The starting design is a 75-residue minibinder with three helices, set against translation initiation factor IF-3. All structures and binding effects described here are predictions from a model, and none is an experimental finding.

Target sequence: MPTKPTKNNDGNRRRDRGDQTRINERIRAPRVRVVTANGDQLGVMNTRDALEKAKALGLDLVEVAGNADPPVCRVVDYGKYKYQQAKLQKNNKSRTVKLKEIKLRIGTDTNDYNVKMARTESFLDHGHKVRFQLRFRGRENAHQELGYDVFNKVIADMKTMAQVDQAPRLAGNTMHMVLSPLPAQQRVKKFTAHLDKDFDSEDSAFDAEDDE

Starting binder sequence: DDEEEYRFYSNFIRDELIFIFALIGNPNEDYDEAFQLAWDIIISRFPDLSEEERERLRREFEREFRRRYERRRRQ

Computed backbone of the complex, before any changes:
């Protein structure tokens, strides 16, 4: 239903979420909690004193948690902070829901099929839709029921991960269907259990470095 | 490419967690309050996520946050 697309003259042009960062004199809270670039907590102080400390270091005071009480600010180089923010927003756009494509053949062997199903589960678990494409070759066009058999197997194998968004349809010599992910709480992976162990192993190595 | 993107994201999360635990300081604080502060910091960096993407990020982030929170308590 209608939102609040109202533009205002107070600088909150929809308060575009990525552009709400308050820095330096734009920080409105009277007191803030300050952490330096080196990770030292300086504690709670009035905002003017925090700003003077940042200026003395040749850095900026950046509000990073405005909803906290008191708000939390970092003392950092704002140029570096903005660079990181721009890169995160670029990566954030790449994390939007997308339509991923998986190609199959009538004669796909079991190992290749299982790899593709594991990839399908990964896409679905990230919230993406998955479009399956099966191209018929030559004489295979006389046996289109085999294409439906492949897609029906995929639907059955993905029953705990997805629902059919677009039923199998033939277009020329290619059959397509689209699966949409189930709600996250209902998903149960079957094909990536072994691969998920390797994925978790990377996290373990990451933890080892984090100890100190 | 996907490897570079993953490495950047992982490094970002690691660095933000270091900052967050410097902010929290002593692990005596209530876990839920500590996590809520951490989450507010992280989610502010991802303003355009759908609810599903946000929930996935929350689960991934909380797994890493909890692991480190509990490690610090044992020290």
């Amino acid at each position: 239903m209608p939102t609040k697309p109202t533009k205002n003259n107070d600088g909150n042009r929809r308060r575009d979420r990525g552009d709400q960062t308050r820095i330096n004199e734009r920080i409105r809270a009277p007191r803030v909690r300050v952490v330096t670039a080196n990770g030292d907590q300086l504690g709670v102080m009035n905002t003017r004193d925090a700003l003077e400390k940042a200026k003395a270091l040749g850095l900026d005071l950046v509000e990073v948690a405005g909803n906290a009480d008191p708000p939390v600010c970092r003392v950092v180089d704002y140029g570096k902070y903005k660079y990181q923010q721009a890169k995160l927003q670029k990566n954030n756009k790449s994390r939007t829901v997308k339509l991923k494509e998986i190609k199959l053949r009538i004669g796909t062997d079991t190992n290749d099929y299982n790899v593709k199903m594991a990839r399908t589960e990964s896409f679905l678990d990230h919230g993406h839709k998955v479009r399956f494409q099966l191209r018929f070759r030559g004489r295979e066009n006389a046996h289109q029921e085999l294409g439906y058999d492949v897609f029906n197997k995929v639907i059955a194998d993905m029953k705990t991960m997805a629902q059919v968004d677009q039923a199998p349809r033939l277009a020329g010599n290619t059959m397509h269907m689209v699966l949409s992910p189930l709600p996250a709480q209902q998903r149960v992976k079957k094909f990536t259990a072994h691969l998920d162990k390797d994925f978790d192993s990377e996290d373990s190595a990451f933890d080892a470095e984090d100890d100190e | 490419d996907d490897e570079e993107e993953y490495r950047f994201y992982s490094n970002f999360i690691r660095d933000e967690l270091i900052f967050i635990f410097a902010l929290i300081g002593n692990p005596n604080e209530d876990y839920d309050e500590a996590f809520q502060l951490a989450w507010d910091i992280i989610i502010s960096r991802f303003p355009d996520l759908s609810e599903e993407e946000r929930e996935r990020l929350r689960r991934e982030f909380e797994r890493e946050f909890r692991r480190r929170y509990e490690r610090r308590r044992r020290q």

The binder's first helix spans two surfaces. Its Phe8, Tyr9 and Phe12 lie along a target helix, between Gln84 and Arg95. Farther on it crosses the target's strands, where binder Glu16 forms a salt bridge with Arg74, and binder Phe19 and Leu23 cover a nonpolar patch around Val35. From the second helix and the following loop, binder Arg45 and Phe46 meet target Leu88. The third helix reaches the target's C-terminal tail.

## Round 1: Positions 19, 23 and 45

With Phe19→Trp + Leu23→Val + Arg45→Phe, the modelled interaction gets stronger, and this variant becomes the best design so far.

Binder Arg45 hydrogen-bonds to target Gln84 and Gln85, but holds its positive charge near target Arg74. Phenylalanine gives up those bonds, removes the like-charge pairing and still rests against target Tyr81 and Leu88. Binder Trp19 stays on target Val35 and Arg74 and adds a hydrogen bond to the Thr36 backbone, which a phenylalanine ring cannot make. The smaller Val23 keeps contact with target Val35 and Val72. Since the mutations arrive together and the binder shifts, none can claim the gain alone.

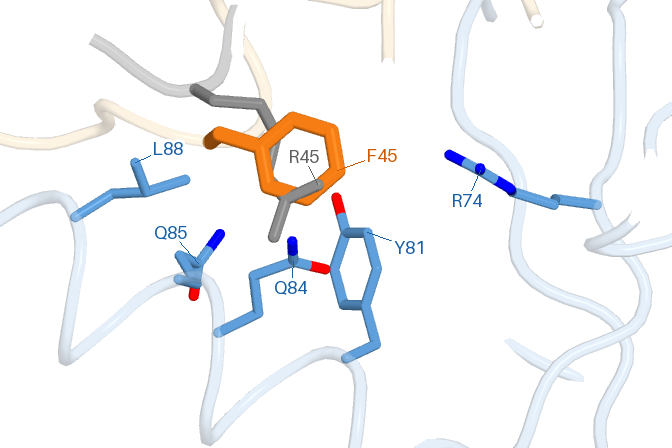
Arg45→Phe, with the old side chain in gray, the new one in orange, and target Arg74, Tyr81, Gln84, Gln85 and Leu88 in blue. These views use one predicted model apiece and draw its polar contacts as dashes; a bond that most other predictions lack is treated as absent in the text.

## Round 2: Position 40

Asp40→Glu strengthens the modelled interaction and is carried forward.

From the binder's second helix, aspartate only grazes target Val64, Ala65 and Asn67. Glutamate lies against Ala65 and Asn67, hydrogen-bonding to the backbone of Gly66 and Asn67 and to the Asn67 side chain. The charge is unchanged, so the likely benefit is reach: an extra methylene brings the carboxylate to this target loop.

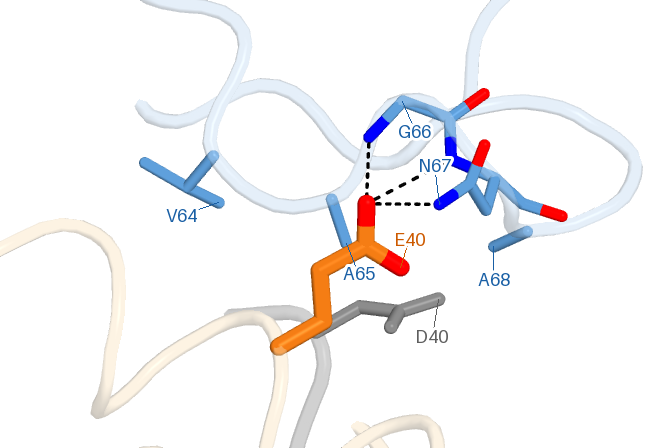
Asp40→Glu beside the target stretch from Val64 to Ala68.

## Round 3: Positions 16, 40 and 41

The combination Glu16→Asp + Glu40→Arg + Ile41→Leu makes the modelled interaction far weaker and is dropped.

The variant cannot be placed reliably on the target, so only the old contacts offer clues. A shorter acid at binder position 16 may struggle to reach target Arg74. Arginine at 40 puts a bulky hydrogen-bond donor where an acceptor met the target loop, and leucine at 41 reshapes a side chain touching target Val64. Any of these could contribute.

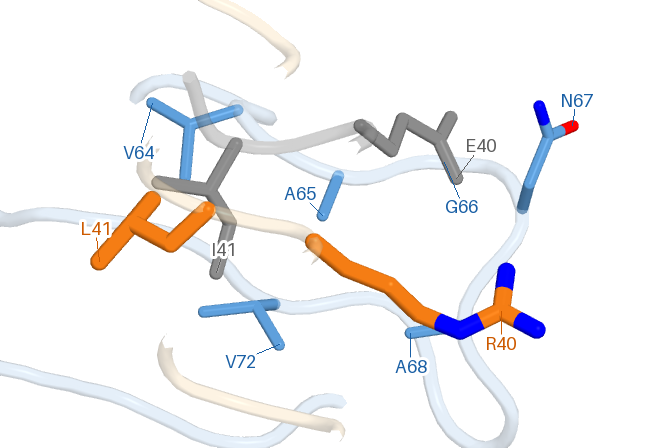
Glu40→Arg and Ile41→Leu, with target Val64 through Ala68 and Val72.

## Round 4: Positions 40 and 41

Under Glu40→Gly + Ile41→Met, the modelled interaction weakens sharply, and neither mutation is kept.

Again there is no dependable arrangement to inspect. Glycine removes the carboxylate that bonds to target Gly66 and Asn67, and it tends to destabilize helices. Methionine offers target Val64 a more flexible partner than isoleucine. Their effects cannot be separated here.

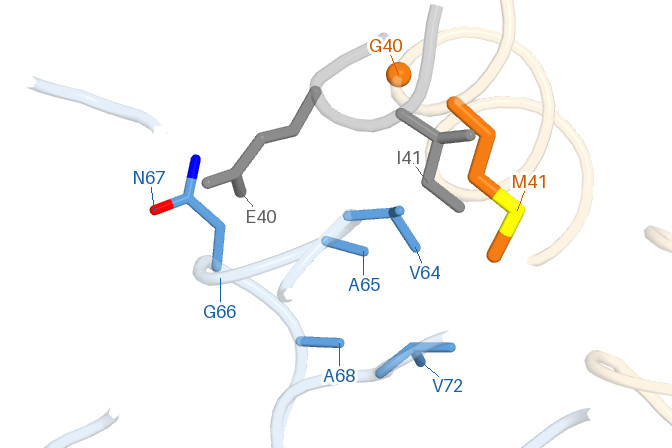
Glu40→Gly and Ile41→Met near target Val64, Ala65, Gly66, Asn67, Ala68 and Val72.

## Round 5: Position 44

Ser44→Asn gives a stronger modelled interaction and joins the best design so far.

Serine, late in the binder's second helix, hydrogen-bonds to target Tyr81. Asparagine bonds instead to the backbone of target Val64, while the binder backbone keeps its bond to Gln85. The longer amide plausibly helps by letting this position link a target strand to the target helix, though the binder also moves.

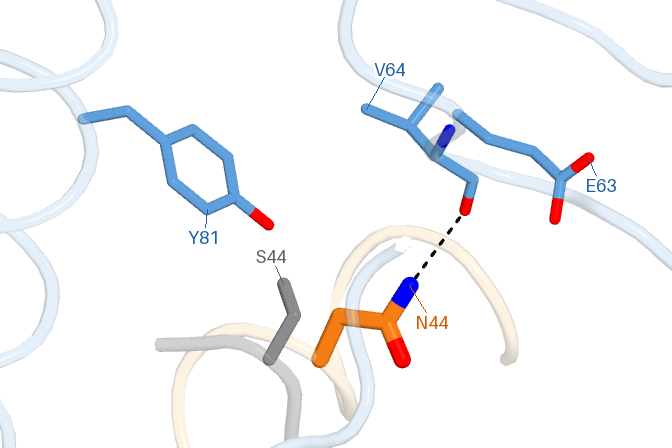
Ser44→Asn among target Glu63, Val64 and Tyr81.

## Round 6: Position 1

After Asp1→Ser, the modelled interaction is essentially unchanged, so the best design so far keeps its aspartate.

Neither residue makes a lasting contact from the binder's N-terminus, which fits the neutral result. The binder does shift, bringing its Glu53 against target Thr96, but with no evident benefit.

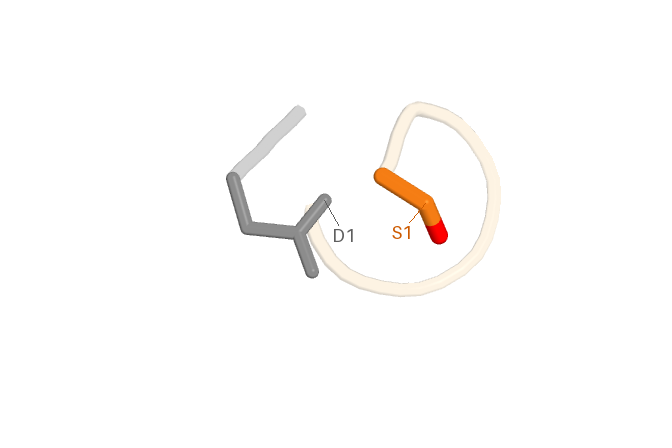
Asp1→Ser, with the old binder overlaid on the new pose and no target residue near enough to draw.

## Round 7: Positions 40 and 46

Pairing Glu40→Gly + Phe46→Arg leaves the modelled interaction much weaker, and the pair is set aside.

No trustworthy complex emerges. The binder loses the side chain that holds the target's Gly66 and Asn67, and a charged group replaces the ring that covers target Leu88. Both variants with Gly40 fare badly, which suggests that the glutamate matters, but each carries a second mutation.

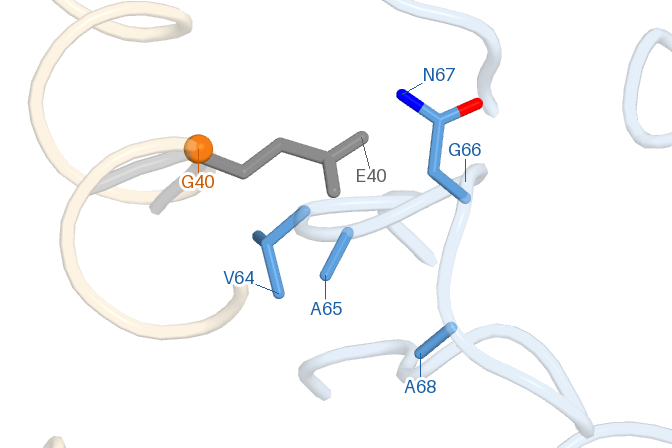
Glu40→Gly, with the variant placed on the earlier design's pose beside target Val64 through Ala68.

## Round 8: Positions 1 and 8

With Asp1→Ser + Phe8→Leu, the modelled interaction grows stronger, and both mutations are carried forward.

Ser1 still has no stable contact and was neutral alone in round 6, so Leu8 is the probable source. Binder Phe8 lies against target Lys87 and Leu88, whereas leucine meets Asn91, a turn farther along that helix. As the binder resettles, its Glu5 reaches target Arg95, and its Trp19 gains target Gly39 and Val72 while losing Val64 and the Thr36 hydrogen bond. The backbone of binder Val23 also releases target Arg33. A smaller side chain at position 8 may let the whole first helix seat more favorably.

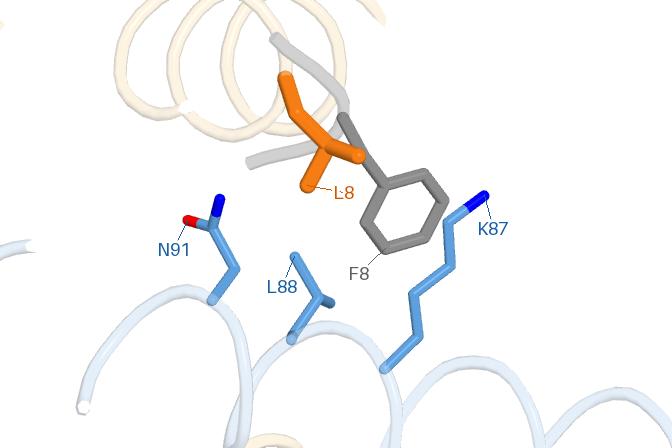
Phe8→Leu near target Lys87, Leu88 and Asn91, with the old binder overlaid on the new pose.

## Round 9: Position 27

Pro27→Met leaves the modelled interaction about level and is not adopted.

Proline in this binder loop has no regular partner on the target, while methionine reaches target Arg33. Hydrogen bonds also appear from binder Asn26 to target Gln41 and from binder Arg56 to target Thr96. The contacts do not explain why these additions bring no gain.

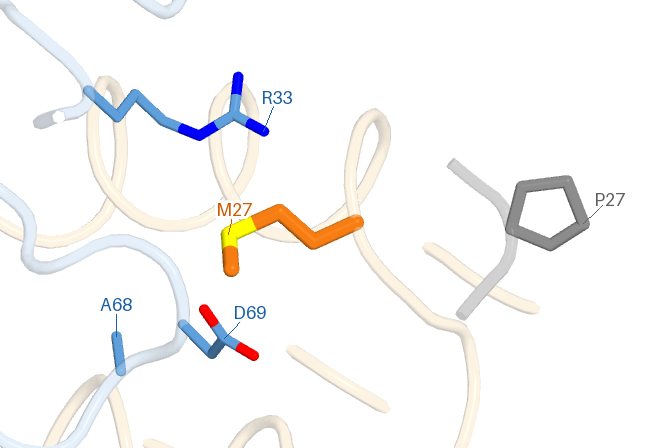
Pro27→Met with target Arg33, Ala68 and Asp69, the old binder superimposed on the new pose.

## Round 10: Positions 52, 67 and 71

Glu52→Thr + Arg67→Asp + Arg71→Phe causes a large drop in the strength of the modelled interaction, and the set is discarded.

All three sit in the binder's third helix. Beforehand, Glu52 touches target His126 near the like-charged Asp125, and both arginines contact target Glu212. The variant has no reliable placement. Removing positive charges and adding a negative one beside the target's acidic tail could outweigh any relief near Asp125, although the individual effects are unknown.

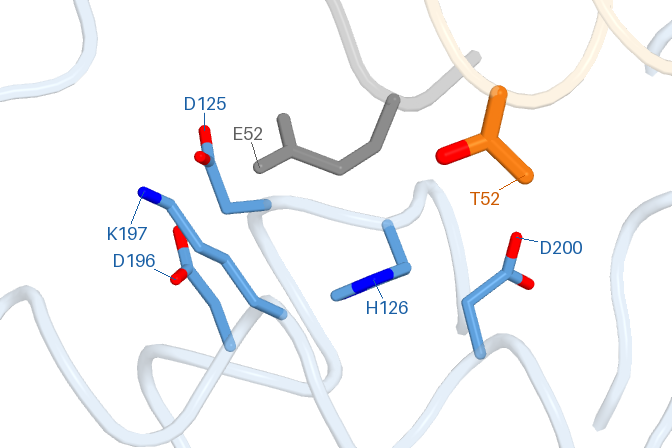
Glu52→Thr, with the variant placed on the earlier design's pose near target Asp125, His126, Asp196, Lys197 and Asp200.

## Round 11: Position 56

The mutation Arg56→Lys weakens the modelled interaction, so arginine stays.

Binder Arg56 rests against target Thr96 and hydrogen-bonds to the His126 backbone. Lysine only brushes target His126 and Gly127. Both side chains are positive, so the difference probably lies in arginine's longer reach and its broad, hydrogen-bonding guanidinium group.

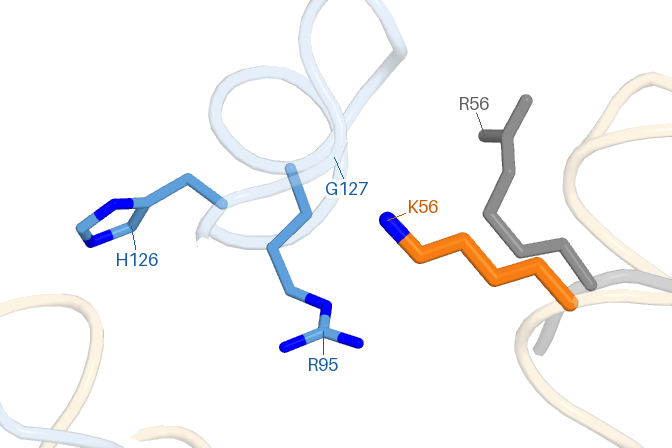
Arg56→Lys beside target Arg95, His126 and Gly127, with the old binder overlaid on the new pose.

## Round 12: Position 9

With Tyr9→Arg, the modelled interaction gets weaker, and the tyrosine is retained.

Binder Tyr9 lies against target Arg95, and an aromatic ring is generally a good neighbor for a positive side chain. Arginine instead brings like charges together. Repulsion is a reasonable explanation, and in the shifted complex binder Glu5 also leaves Arg95 while binder Leu8 leaves target Asn91.

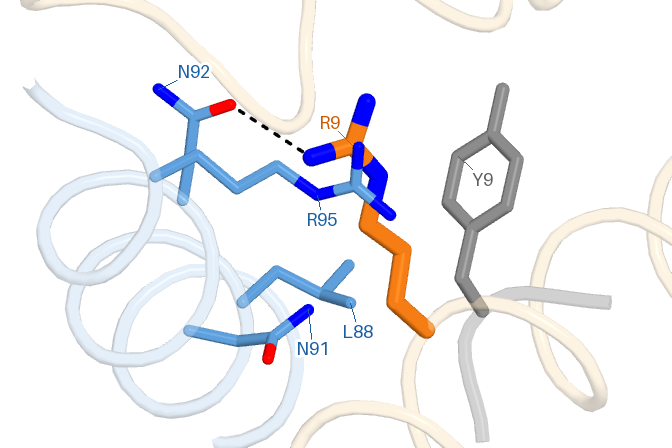
Tyr9→Arg with target Leu88, Asn91, Asn92 and Arg95, the old binder superimposed on the new pose.

## Round 13: Positions 12, 23 and 45

Together, Phe12→His + Val23→Leu + Phe45→Met make the modelled interaction far weaker, and none is kept.

The local changes look modest. Binder His12 stays on target Leu88 and hydrogen-bonds to Gln84. Binder Leu23 keeps target Arg33 and trades Gln41 for Val72. Binder Met45 touches the same target residues as the ring it replaces: Tyr81, Gln84, Gln85 and Leu88. Losing both phenyl rings around Leu88 may loosen the fit, but the contacts alone do not account for so large a loss.

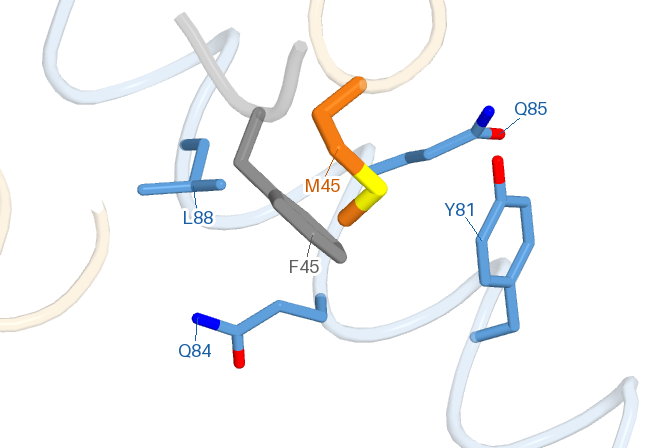
Phe45→Met against target Tyr81, Gln84, Gln85 and Leu88.

## Round 14: Position 46

Phe46→Glu greatly weakens the modelled interaction and is not carried forward.

From the loop after the binder's second helix, phenylalanine covers target Leu88 and Asn92. With glutamate, the model finds no convincing way to seat the binder. A carboxylate is costly to pull out of water and press against leucine, so this position probably needs nonpolar surface. That reading also fits the arginine in round 7.

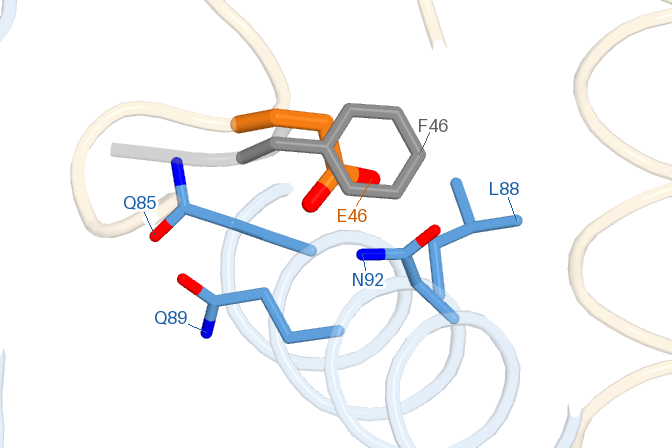
Phe46→Glu, with the variant placed on the earlier design's pose beside target Gln85, Leu88, Gln89 and Asn92.

## Round 15: Position 56

Arg56→Leu yields a weaker modelled interaction, leaving the best design so far as it is.

Leucine makes only glancing contact with target His126 and His128. The Thr96 contact is gone, and a hydrocarbon side chain cannot hydrogen-bond to the His126 backbone. Taken with the lysine result, this suggests that neither charge nor nonpolar bulk alone replaces arginine's reach and bonding geometry.

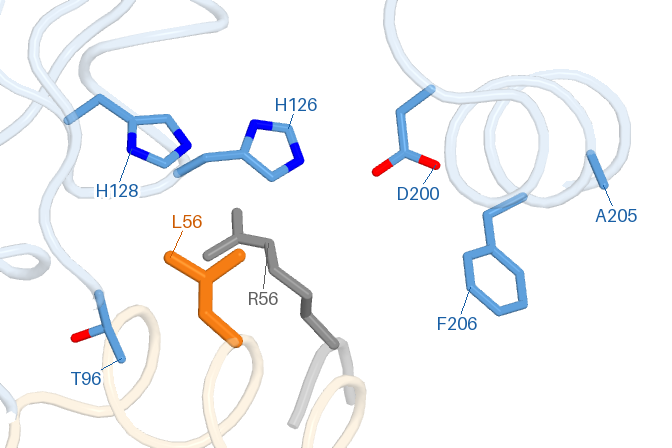
Arg56→Leu among target Thr96, His126, His128, Asp200, Ala205 and Phe206.

## Round 16: Position 19

When Trp19→Phe restores the starting residue, the modelled interaction becomes much weaker, so tryptophan remains.

Binder Trp19 spreads over target Val35, Gly39, Val72 and Arg74, whereas phenylalanine keeps just Val35 and Arg74. Binder Val23 and Ile41 also lose their contacts with target Arg33 and Ala65, respectively. This isolates one mutation from round 1 and shows that it matters in the present design. The Thr36 hydrogen bond is already absent here, so the larger ring's coverage is the likelier advantage.

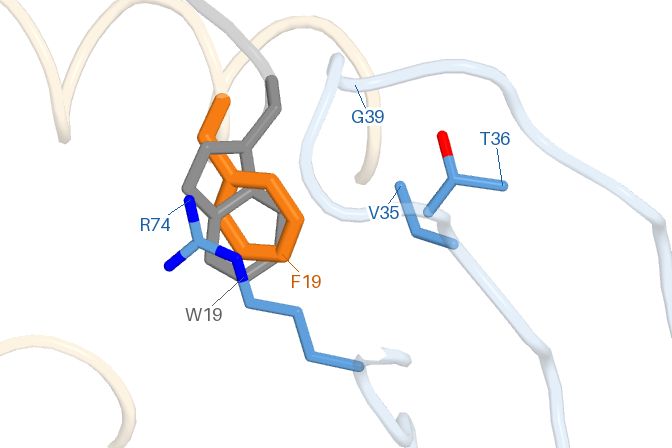
Trp19→Phe near target Val35, Thr36, Gly39 and Arg74, with the old binder overlaid on the new pose.

## Round 17: Position 12

With Phe12→Gln, the modelled interaction holds roughly steady, and the best design so far keeps phenylalanine.

The binder's ring touches target Gln84 and Leu88. Glutamine retains Leu88, meets Lys87 and hydrogen-bonds to Asn91. Elsewhere, binder Asp2 gains a salt bridge with target Lys98 and binder Tyr9 gains Leu88 and Asn91, while binder Glu5 and Leu8 lose contacts along the same target helix. These exchanges may cancel, and an aromatic ring appears optional at position 12.

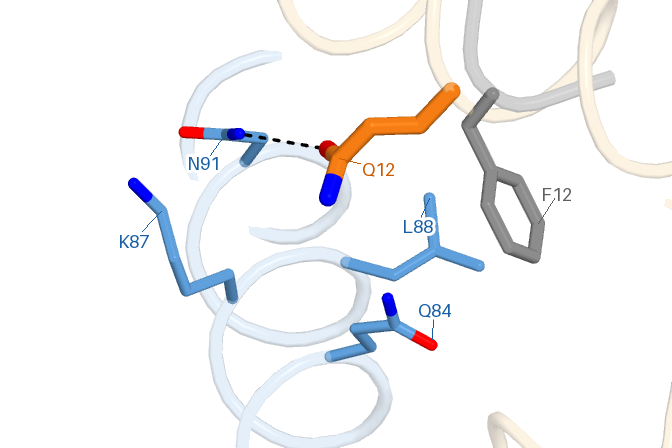
Phe12→Gln with target Gln84, Lys87, Leu88 and Asn91, the old binder superimposed on the new pose.

## Round 18: Position 53

Glu53→Lys makes the modelled interaction far weaker, and the glutamate is kept.

In the binder's third helix, Glu53 lies against target His126 and Gly127 and forms a salt bridge with Arg187. Lysine loses these contacts and only skims target Thr96. Reversing the charge probably makes the site beside Arg187 unfavorable. The effect extends across the interface, where binder Trp19 loses target Gly39 and Val72.

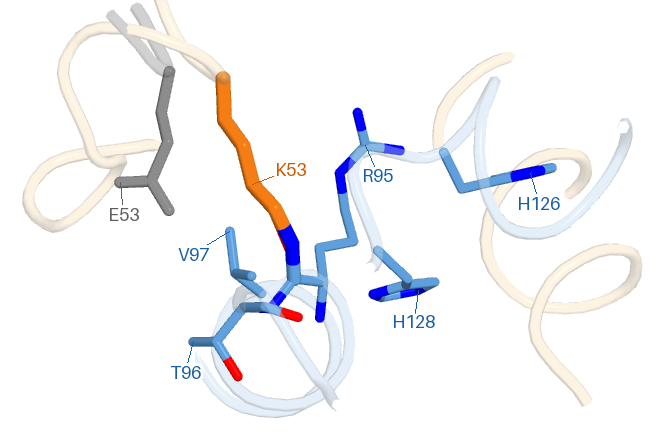
Glu53→Lys near target Arg95, Thr96, Val97, His126 and His128, with the old binder overlaid on the new pose.

## The resulting design

The best design overall comes from round 8, and its modelled interaction is far stronger than that of the starting design. It carries Asp1→Ser + Phe8→Leu + Phe19→Trp + Leu23→Val + Asp40→Glu + Ser44→Asn + Arg45→Phe, and its interface is predicted with confidence.

Final binder sequence: SDEEEYRLYSNFIRDELIWIFAVIGNPNEDYDEAFQLAWEIIINFFPDLSEEERERLRREFEREFRRRYERRRRQ

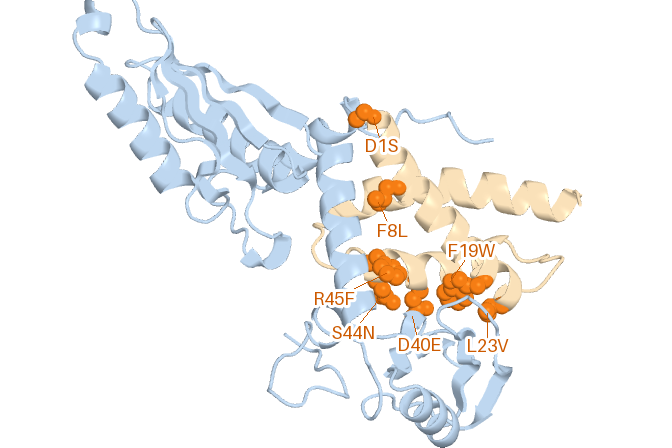
The whole final complex, with the target in pale blue, the binder in pale orange and the side chains that differ from the start as orange spheres.

## What the predictions favor

On the target's strands and adjoining loops, the predictions favor side chains with enough size and reach. Binder Trp19 covers the patch around target Val35, binder Glu40 bonds to the loop at Gly66 and Asn67, and binder Asn44 reaches the Val64 backbone. Binder Glu16 pairs with target Arg74, though it is never varied alone.

Along the target helix, they favor mostly uncharged partners: leucine at binder position 8, tyrosine at 9 beside target Arg95, and phenylalanine at 46 over target Leu88. Binder Phe45 belongs to this cluster, but its own contribution, like that of Val23, is never isolated. Position 12 accepts either phenylalanine or glutamine, and the mutations tried at positions 1 and 27 make little difference.

In the binder's third helix, the predictions favor Glu53 opposite target Arg187 and Arg56 at the backbone of target His126. Less directly, they support arginines at 67 and 71 beside the acidic tail. The changes they argue against are a smaller ring at 19, a shorter side chain at 40, a charge at 46, a positive residue at 9 or 53, and lysine or leucine at 56.